The target was a bacterial cytotoxin: MSILRLKMSDETADLIRSLHPDIKRKIKAALQTVLSDPLSGKALKDELEGLQSFKVGKFRVIYKTTKDKGVIEVVTIGPRKTIYEETFRLLKRGKL

The starting binder was a nanobody, numbered sequentially along its chain: EVQLVESGGGLVQAGGSLRLSCVASGIDIDLFQMAWYRQPPGNERDWVATIFLTSTEYADSVKGRFTVSRDNAKNTLYLQMNSLEPEDTATYYCWDFNRKIWGQGTLVTVSS

Structure prediction before any mutation:
Amino acid sequence: MSILRLKMSDETADLIRSLHPDIKRKIKAALQTVLSDPLSGKALKDELEGLQSFKVGKFRVIYKTTKDKGVIEVVTIGPRKTIYEETFRLLKRGKL
Amino acid sequence: EVQLVESGGGLVQAGGSLRLSCVASGIDIDLFQMAWYRQPPGNERDWVATIFLTSTEYADSVKGRFTVSRDNAKNTLYLQMNSLEPEDTATYYCWDFNRKIWGQGTLVTVSS
């Protein structure tokens, strides 16, 4: 079995570094869980189909698993209140 | 420019220990998945160990003898190798999964 790779942008890494220590610690733990068990997040539906959401208190980690390549891509991280709208904007920017 | 530079390799007798270092520059490695690989003479690169945050995994052949760790303040990845065997002879490489970058390698030779 191939080693799963967790991919994230420098912008996402910088965002994590800027979080308050309490939530930063929990986000780091969530990333470890996602890497070890990519199916643990909730599958998103409709226009966000193919993405998964891992709950961390009031925050969400949005990620995508490309199983045939063994890659988990962290798409965005943020508060539940805004994360799905932000994720949708990122999809529209990609011009699918 | 992102670089990974390995050091600490050398000649050691079987049963001995070495500690390898991989100093990263151009990025902070604190949040990124990193690994050690090794290439025995005339063979392919084999996975040795992976670290992500506080999580570690090891190849069966080195489990219990090798320990991967990281010092984020020094932006450095380590591989502590104990109870070395002649079969551990290889060039050891540091690997960044996110950027797909190798270091230049450091040679470890274990004599019987």

All structures were computed, and each effect came from comparing predicted interfaces rather than from measurement.

## Design 1: Q33->L

With Q33->L in CDR1, binding was expected to decrease sharply relative to the starting design. The glutamine had hydrogen-bonded to the backbone of target L4 and L6. Leucine's side chain cannot do this, which may explain why the variant could not be placed reliably.

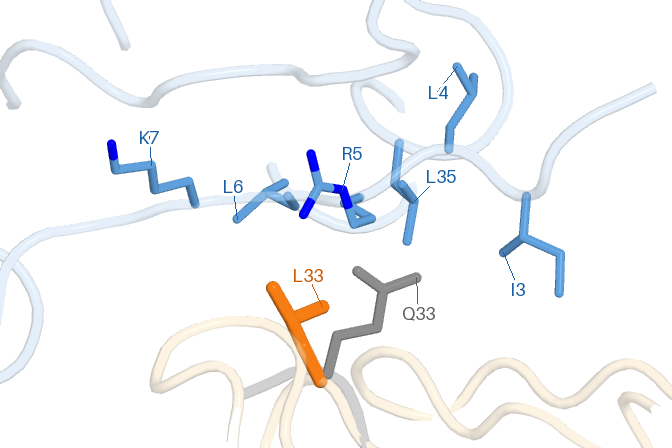
Q33->L is overlaid on the earlier pose near target L4 and L6, with the old side chain gray, the new one orange and target residues blue. Throughout, dashed lines are the polar contacts of just the one model drawn; only those that persist from model to model count as bonds in the text.

## Design 2: D30->Q

Introducing D30->Q in CDR1 gave much looser predicted binding. The aspartate had formed a salt bridge with target R17. Neutral glutamine left the binding mode uncertain, suggesting that the charge mattered.

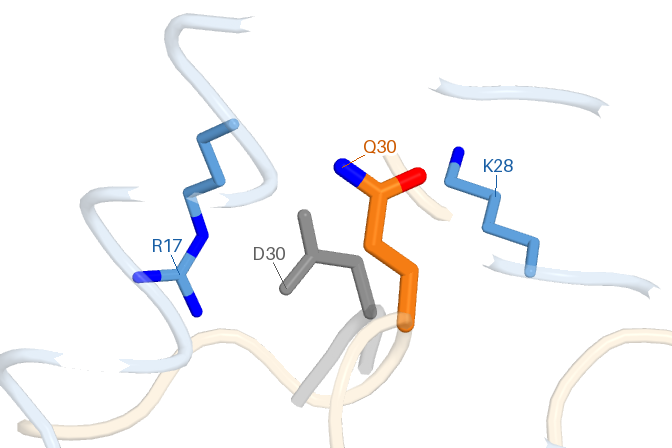
D30->Q is overlaid on the earlier pose near target R17 and K28.

## Design 3: L31->I/S55->M/F97->V

Incorporating L31->I/S55->M/F97->V greatly reduced predicted affinity. In the binder, L31 had nestled among target A13, I16, R17 and K28, S55 had hydrogen-bonded to target Q32, and F97 had rested against target I3 and R5. No dependable complex emerged, and no single edit could be blamed.

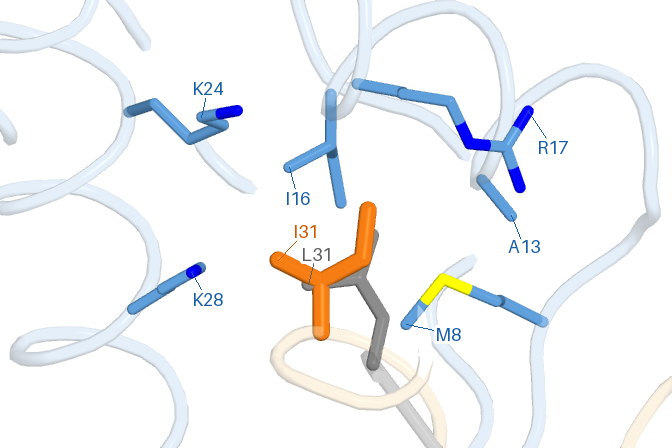
L31->I is shown among target M8, A13, I16, R17 and K28.

## Design 4: F97->G

For F97->G in CDR3, binding was expected to fall far below the running best, still the starting design. Glycine removed the ring that had covered target I3 and R5. Lost nonpolar contact and a more flexible backbone could both explain the unresolved placement.

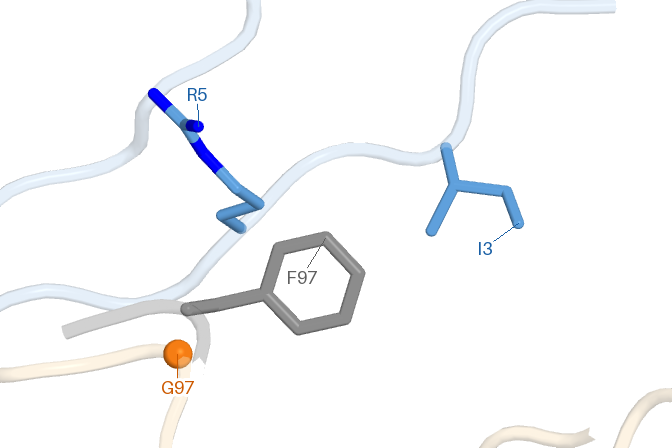
F97->G is shown beside target I3 and R5.

## Design 5: L53->S

With L53->S in CDR2, the prediction was looser binding. Leucine had lain against target K28 and Q32, whereas serine reached only Q32, adding a hydrogen bond. Binder D30 also switched its salt bridge from target R17 to K28, and binder S55 lost its hydrogen bond to Q32. The new polar contact apparently did not compensate.

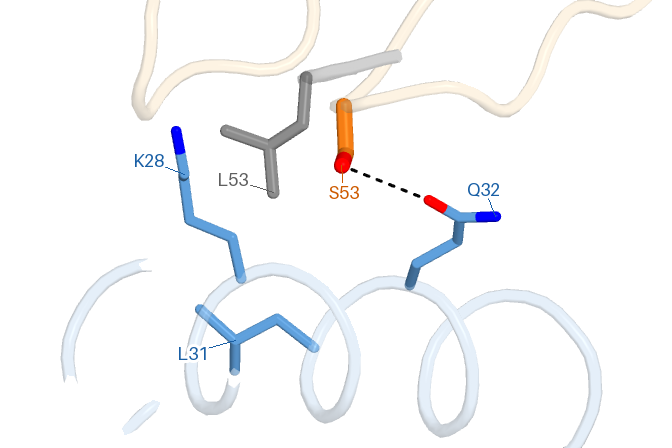
L53->S is shown beside target K28 and Q32.

## Design 6: D28->T/F32->Y/S55->I

Incorporating D28->T/F32->Y/S55->I left predicted affinity about the same. Binder T28 retained the backbone hydrogen bond to target R17 and also leaned against it. Binder Y32 kept contact with target M8 and A13 and added a hydrogen bond to D10, while I55 traded a hydrogen bond to target Q32 for packing. Binder F97 lost touch with target I3. Gains and losses may have cancelled, and the edits were not kept.

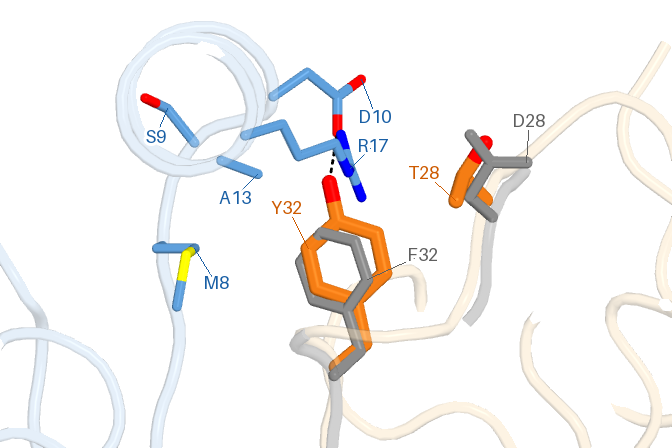
F32->Y and D28->T are shown near target M8, D10, A13 and R17.

## Design 7: F52->L

Once F52->L was made in CDR2, binding was expected to decrease steeply. Phenylalanine had occupied a largely hydrophobic patch formed by target L6, L31, Q32 and L35. The leucine variant had no trustworthy placement, suggesting that the patch needed the ring's size or shape as well as its nonpolar character.

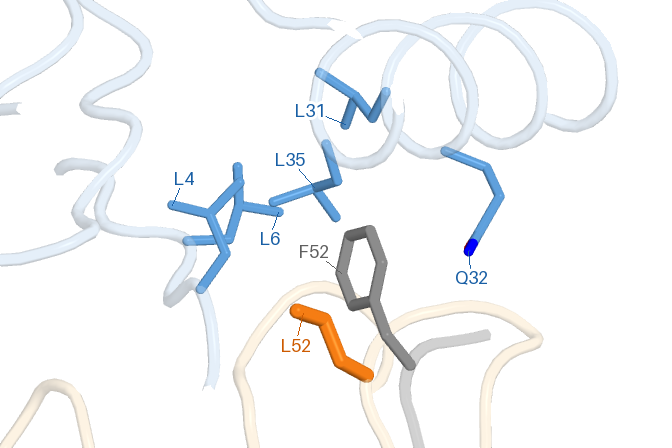
F52->L is shown against target L6, L31, Q32 and L35.

## Design 8: Q33->Y

Introducing Q33->Y led to far looser modelled binding, with the binder's position left in doubt. Tyrosine can form hydrogen bonds, but its bulky ring probably could not present the hydroxyl where glutamine had met the backbone of target L4 and L6.

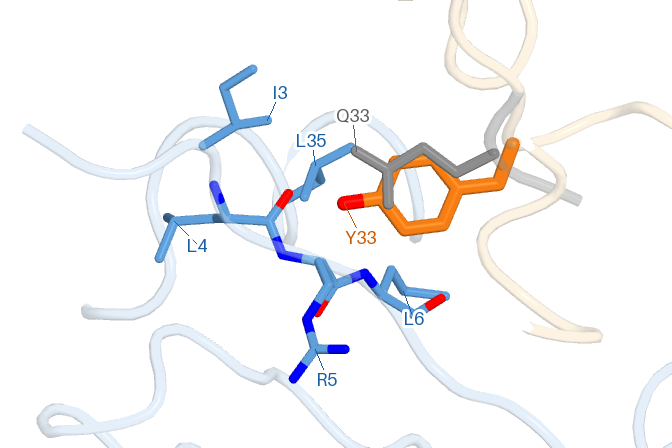
Q33->Y is overlaid on the earlier pose near target L4 and L6.

## Design 9: L53->W

Incorporating L53->W reduced predicted affinity. Tryptophan kept leucine's contacts with target K28 and Q32 and extended to R25 and A29. Yet, as with serine, binder D30 moved from target R17 to K28 and binder S55 lost its hydrogen bond to Q32. Leucine's intermediate size seemed to suit these neighbors better than either replacement.

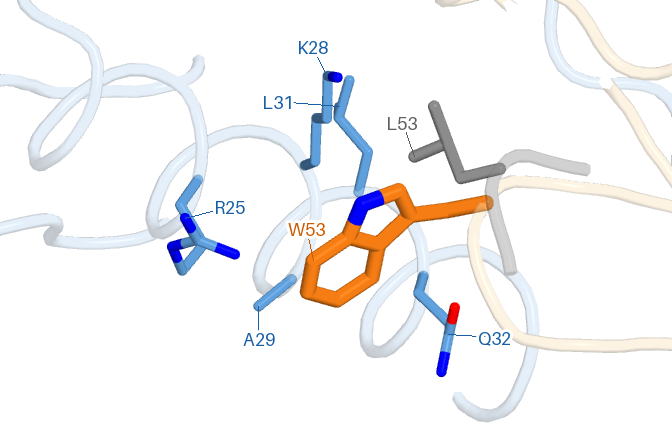
L53->W is shown beside target R25, K28, A29 and Q32.

## Design 10: Q33->T

With Q33->T, binding was expected to increase, and this design became the running best. Threonine gave up the hydrogen bond to target L4, kept the one to the L6 backbone and settled against R5. Binder L31 and F52 gained contact with target M8 while releasing R17 and Q32 respectively, and binder F97 shifted from target I3 to K7. Unlike leucine or tyrosine, a compact polar residue could apparently satisfy the target strand while letting its neighbors draw in.

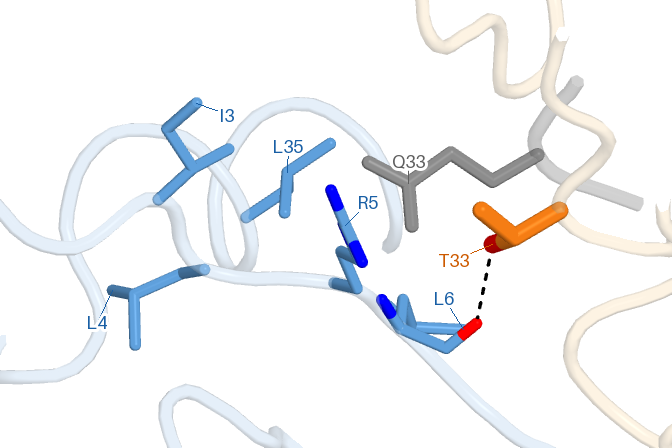
Q33->T is shown beside target L4, R5 and L6.

## Design 11: R99->K

Introducing R99->K in CDR3 loosened predicted binding greatly against the new running best. Arginine had formed a salt bridge with target D10. Lysine kept the charge but yielded no credible complex, so charge alone was apparently insufficient.

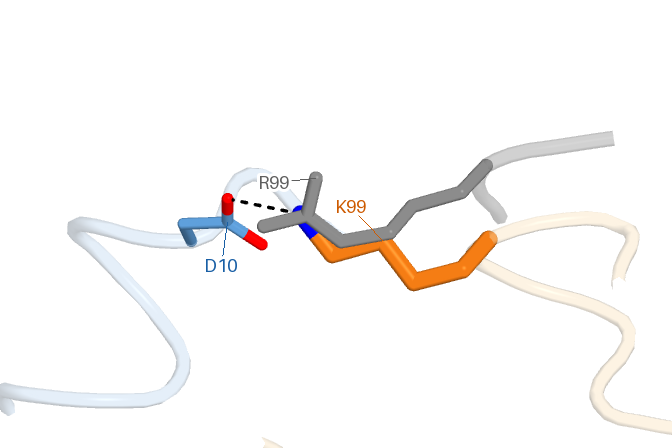
R99->K is shown beside target D10.

## Design 12: F32->G

Incorporating F32->G in CDR1 cut predicted affinity severely, and the binder could not be positioned with any certainty. The ring had covered target M8, D10 and A13, and removing it probably left a gap there.

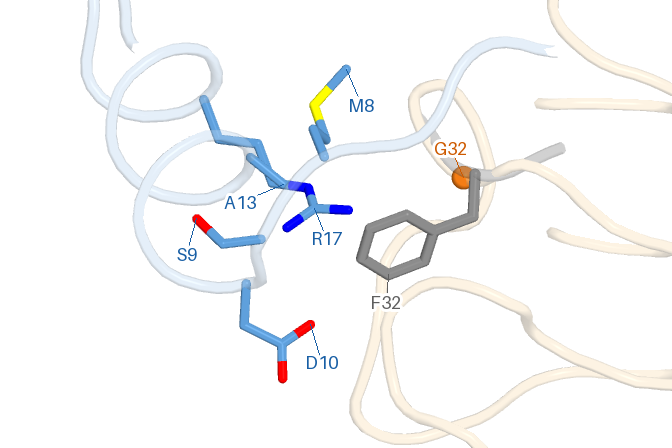
F32->G is shown near target M8, D10 and A13.

## Design 13: D30->T/L31->Y/R99->F

For D30->T/L31->Y/R99->F, binding was expected to drop far below the running best. The edits removed the charges that paired with target R17 and D10, and put a large ring where leucine had fitted among target M8, A13, I16 and K28. Any of these could have caused the poorly defined complex.

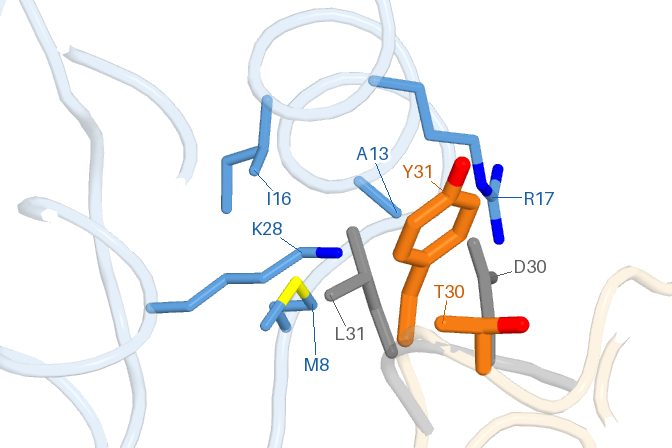
L31->Y and D30->T are overlaid on the earlier pose near target M8, A13, I16, R17 and K28.

## Design 14: T54->S/S55->I/E57->N

Introducing T54->S/S55->I/E57->N in CDR2 gave tighter predicted binding, and all three edits joined the running best. Binder S54 kept threonine's hydrogen bond to target Q32 and added one through its backbone. Binder I55 exchanged a hydrogen bond for nonpolar contact with target Q32 and L35, while N57 touched target I3 as glutamate had. Better coverage of the helix was a plausible cause, but no edit was tested alone.

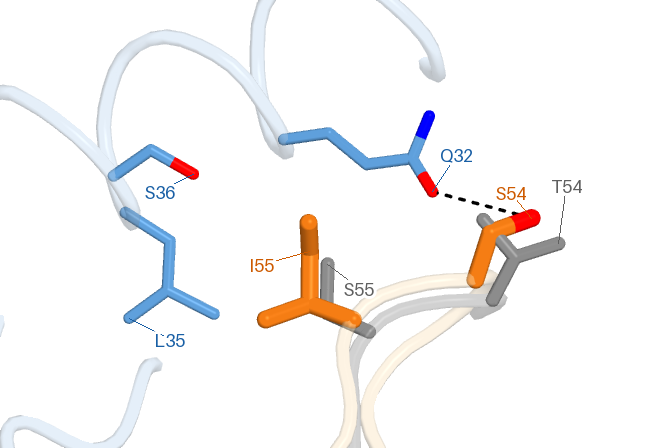
S55->I and T54->S are shown near target Q32, L35 and S36.

## Design 15: F32->Y

Incorporating F32->Y alone left predicted affinity essentially unaltered, and it was not carried forward. Tyrosine preserved contact with target M8 and A13 and hydrogen-bonded to D10, which phenylalanine had simply touched. The ring seemed to matter more than the hydroxyl, whose bond may only have replaced one to water.

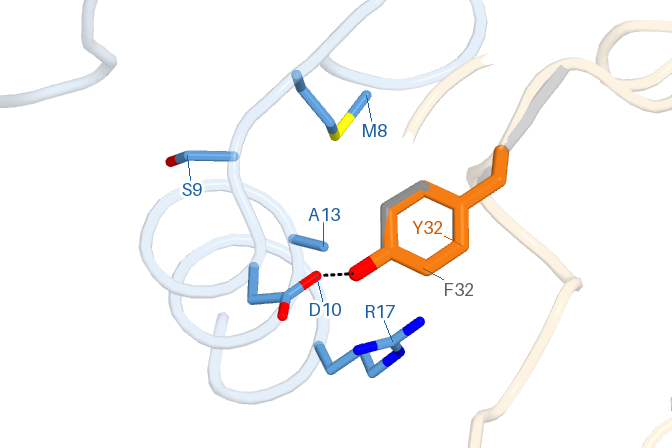
F32->Y is shown near target M8, D10 and A13.

## Design 16: R99->H

With R99->H, binding was expected to increase relative to the running best, and the edit was kept. Histidine replaced the salt bridge to target D10 with a hydrogen bond and close packing. Arginine and histidine both offer flat hydrogen-bonding groups, which lysine lacks, so geometry may have counted for more than charge.

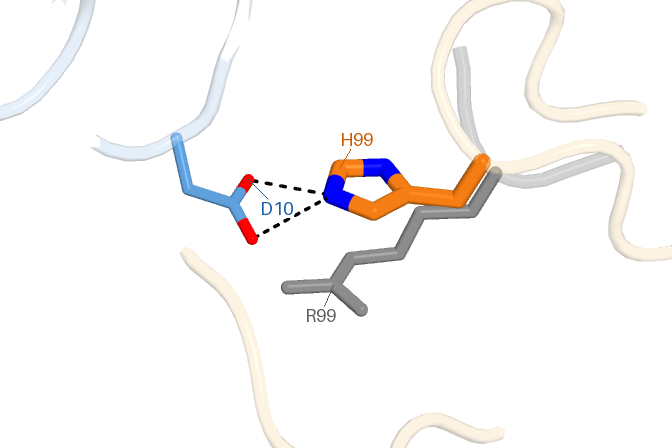
R99->H is shown beside target D10.

## What the target wants

The best design overall carried Q33->T/T54->S/S55->I/E57->N/R99->H, with a confidently modelled interface and far stronger predicted binding than the start: EVQLVESGGGLVQAGGSLRLSCVASGIDIDLFTMAWYRQPPGNERDWVATIFLSITNYADSVKGRFTVSRDNAKNTLYLQMNSLEPEDTATYYCWDFNHKIWGQGTLVTVSS

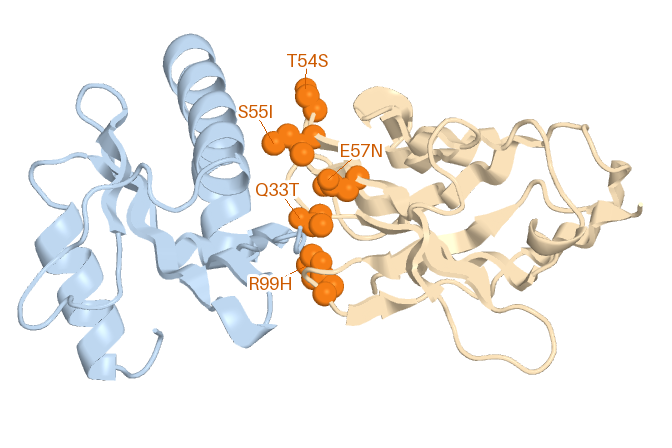
The final complex is shown with the target pale blue, the binder pale orange and the side chains that differ from the start as orange spheres.

The predictions favored aromatic rings at binder positions 32, 52 and 97: phenylalanine or tyrosine over target M8 and A13, phenylalanine in the patch around target L6, L31 and L35, and phenylalanine along the strand at target R5 and K7. Leucine was preferred at binder 53 and retained at 31, where replacements were tried only in combination. Serine 54, isoleucine 55 and asparagine 57 were favored as a group.

Among the binder's polar contacts, the predictions favored aspartate at 30 for target R17, a small threonine at 33 for the target L6 backbone, and histidine at 99 for target D10. They argued against shrinking the aromatic side chains, neutralizing position 30, placing leucine or tyrosine at 33, making 53 much smaller or larger, and treating lysine as a stand-in for arginine at 99.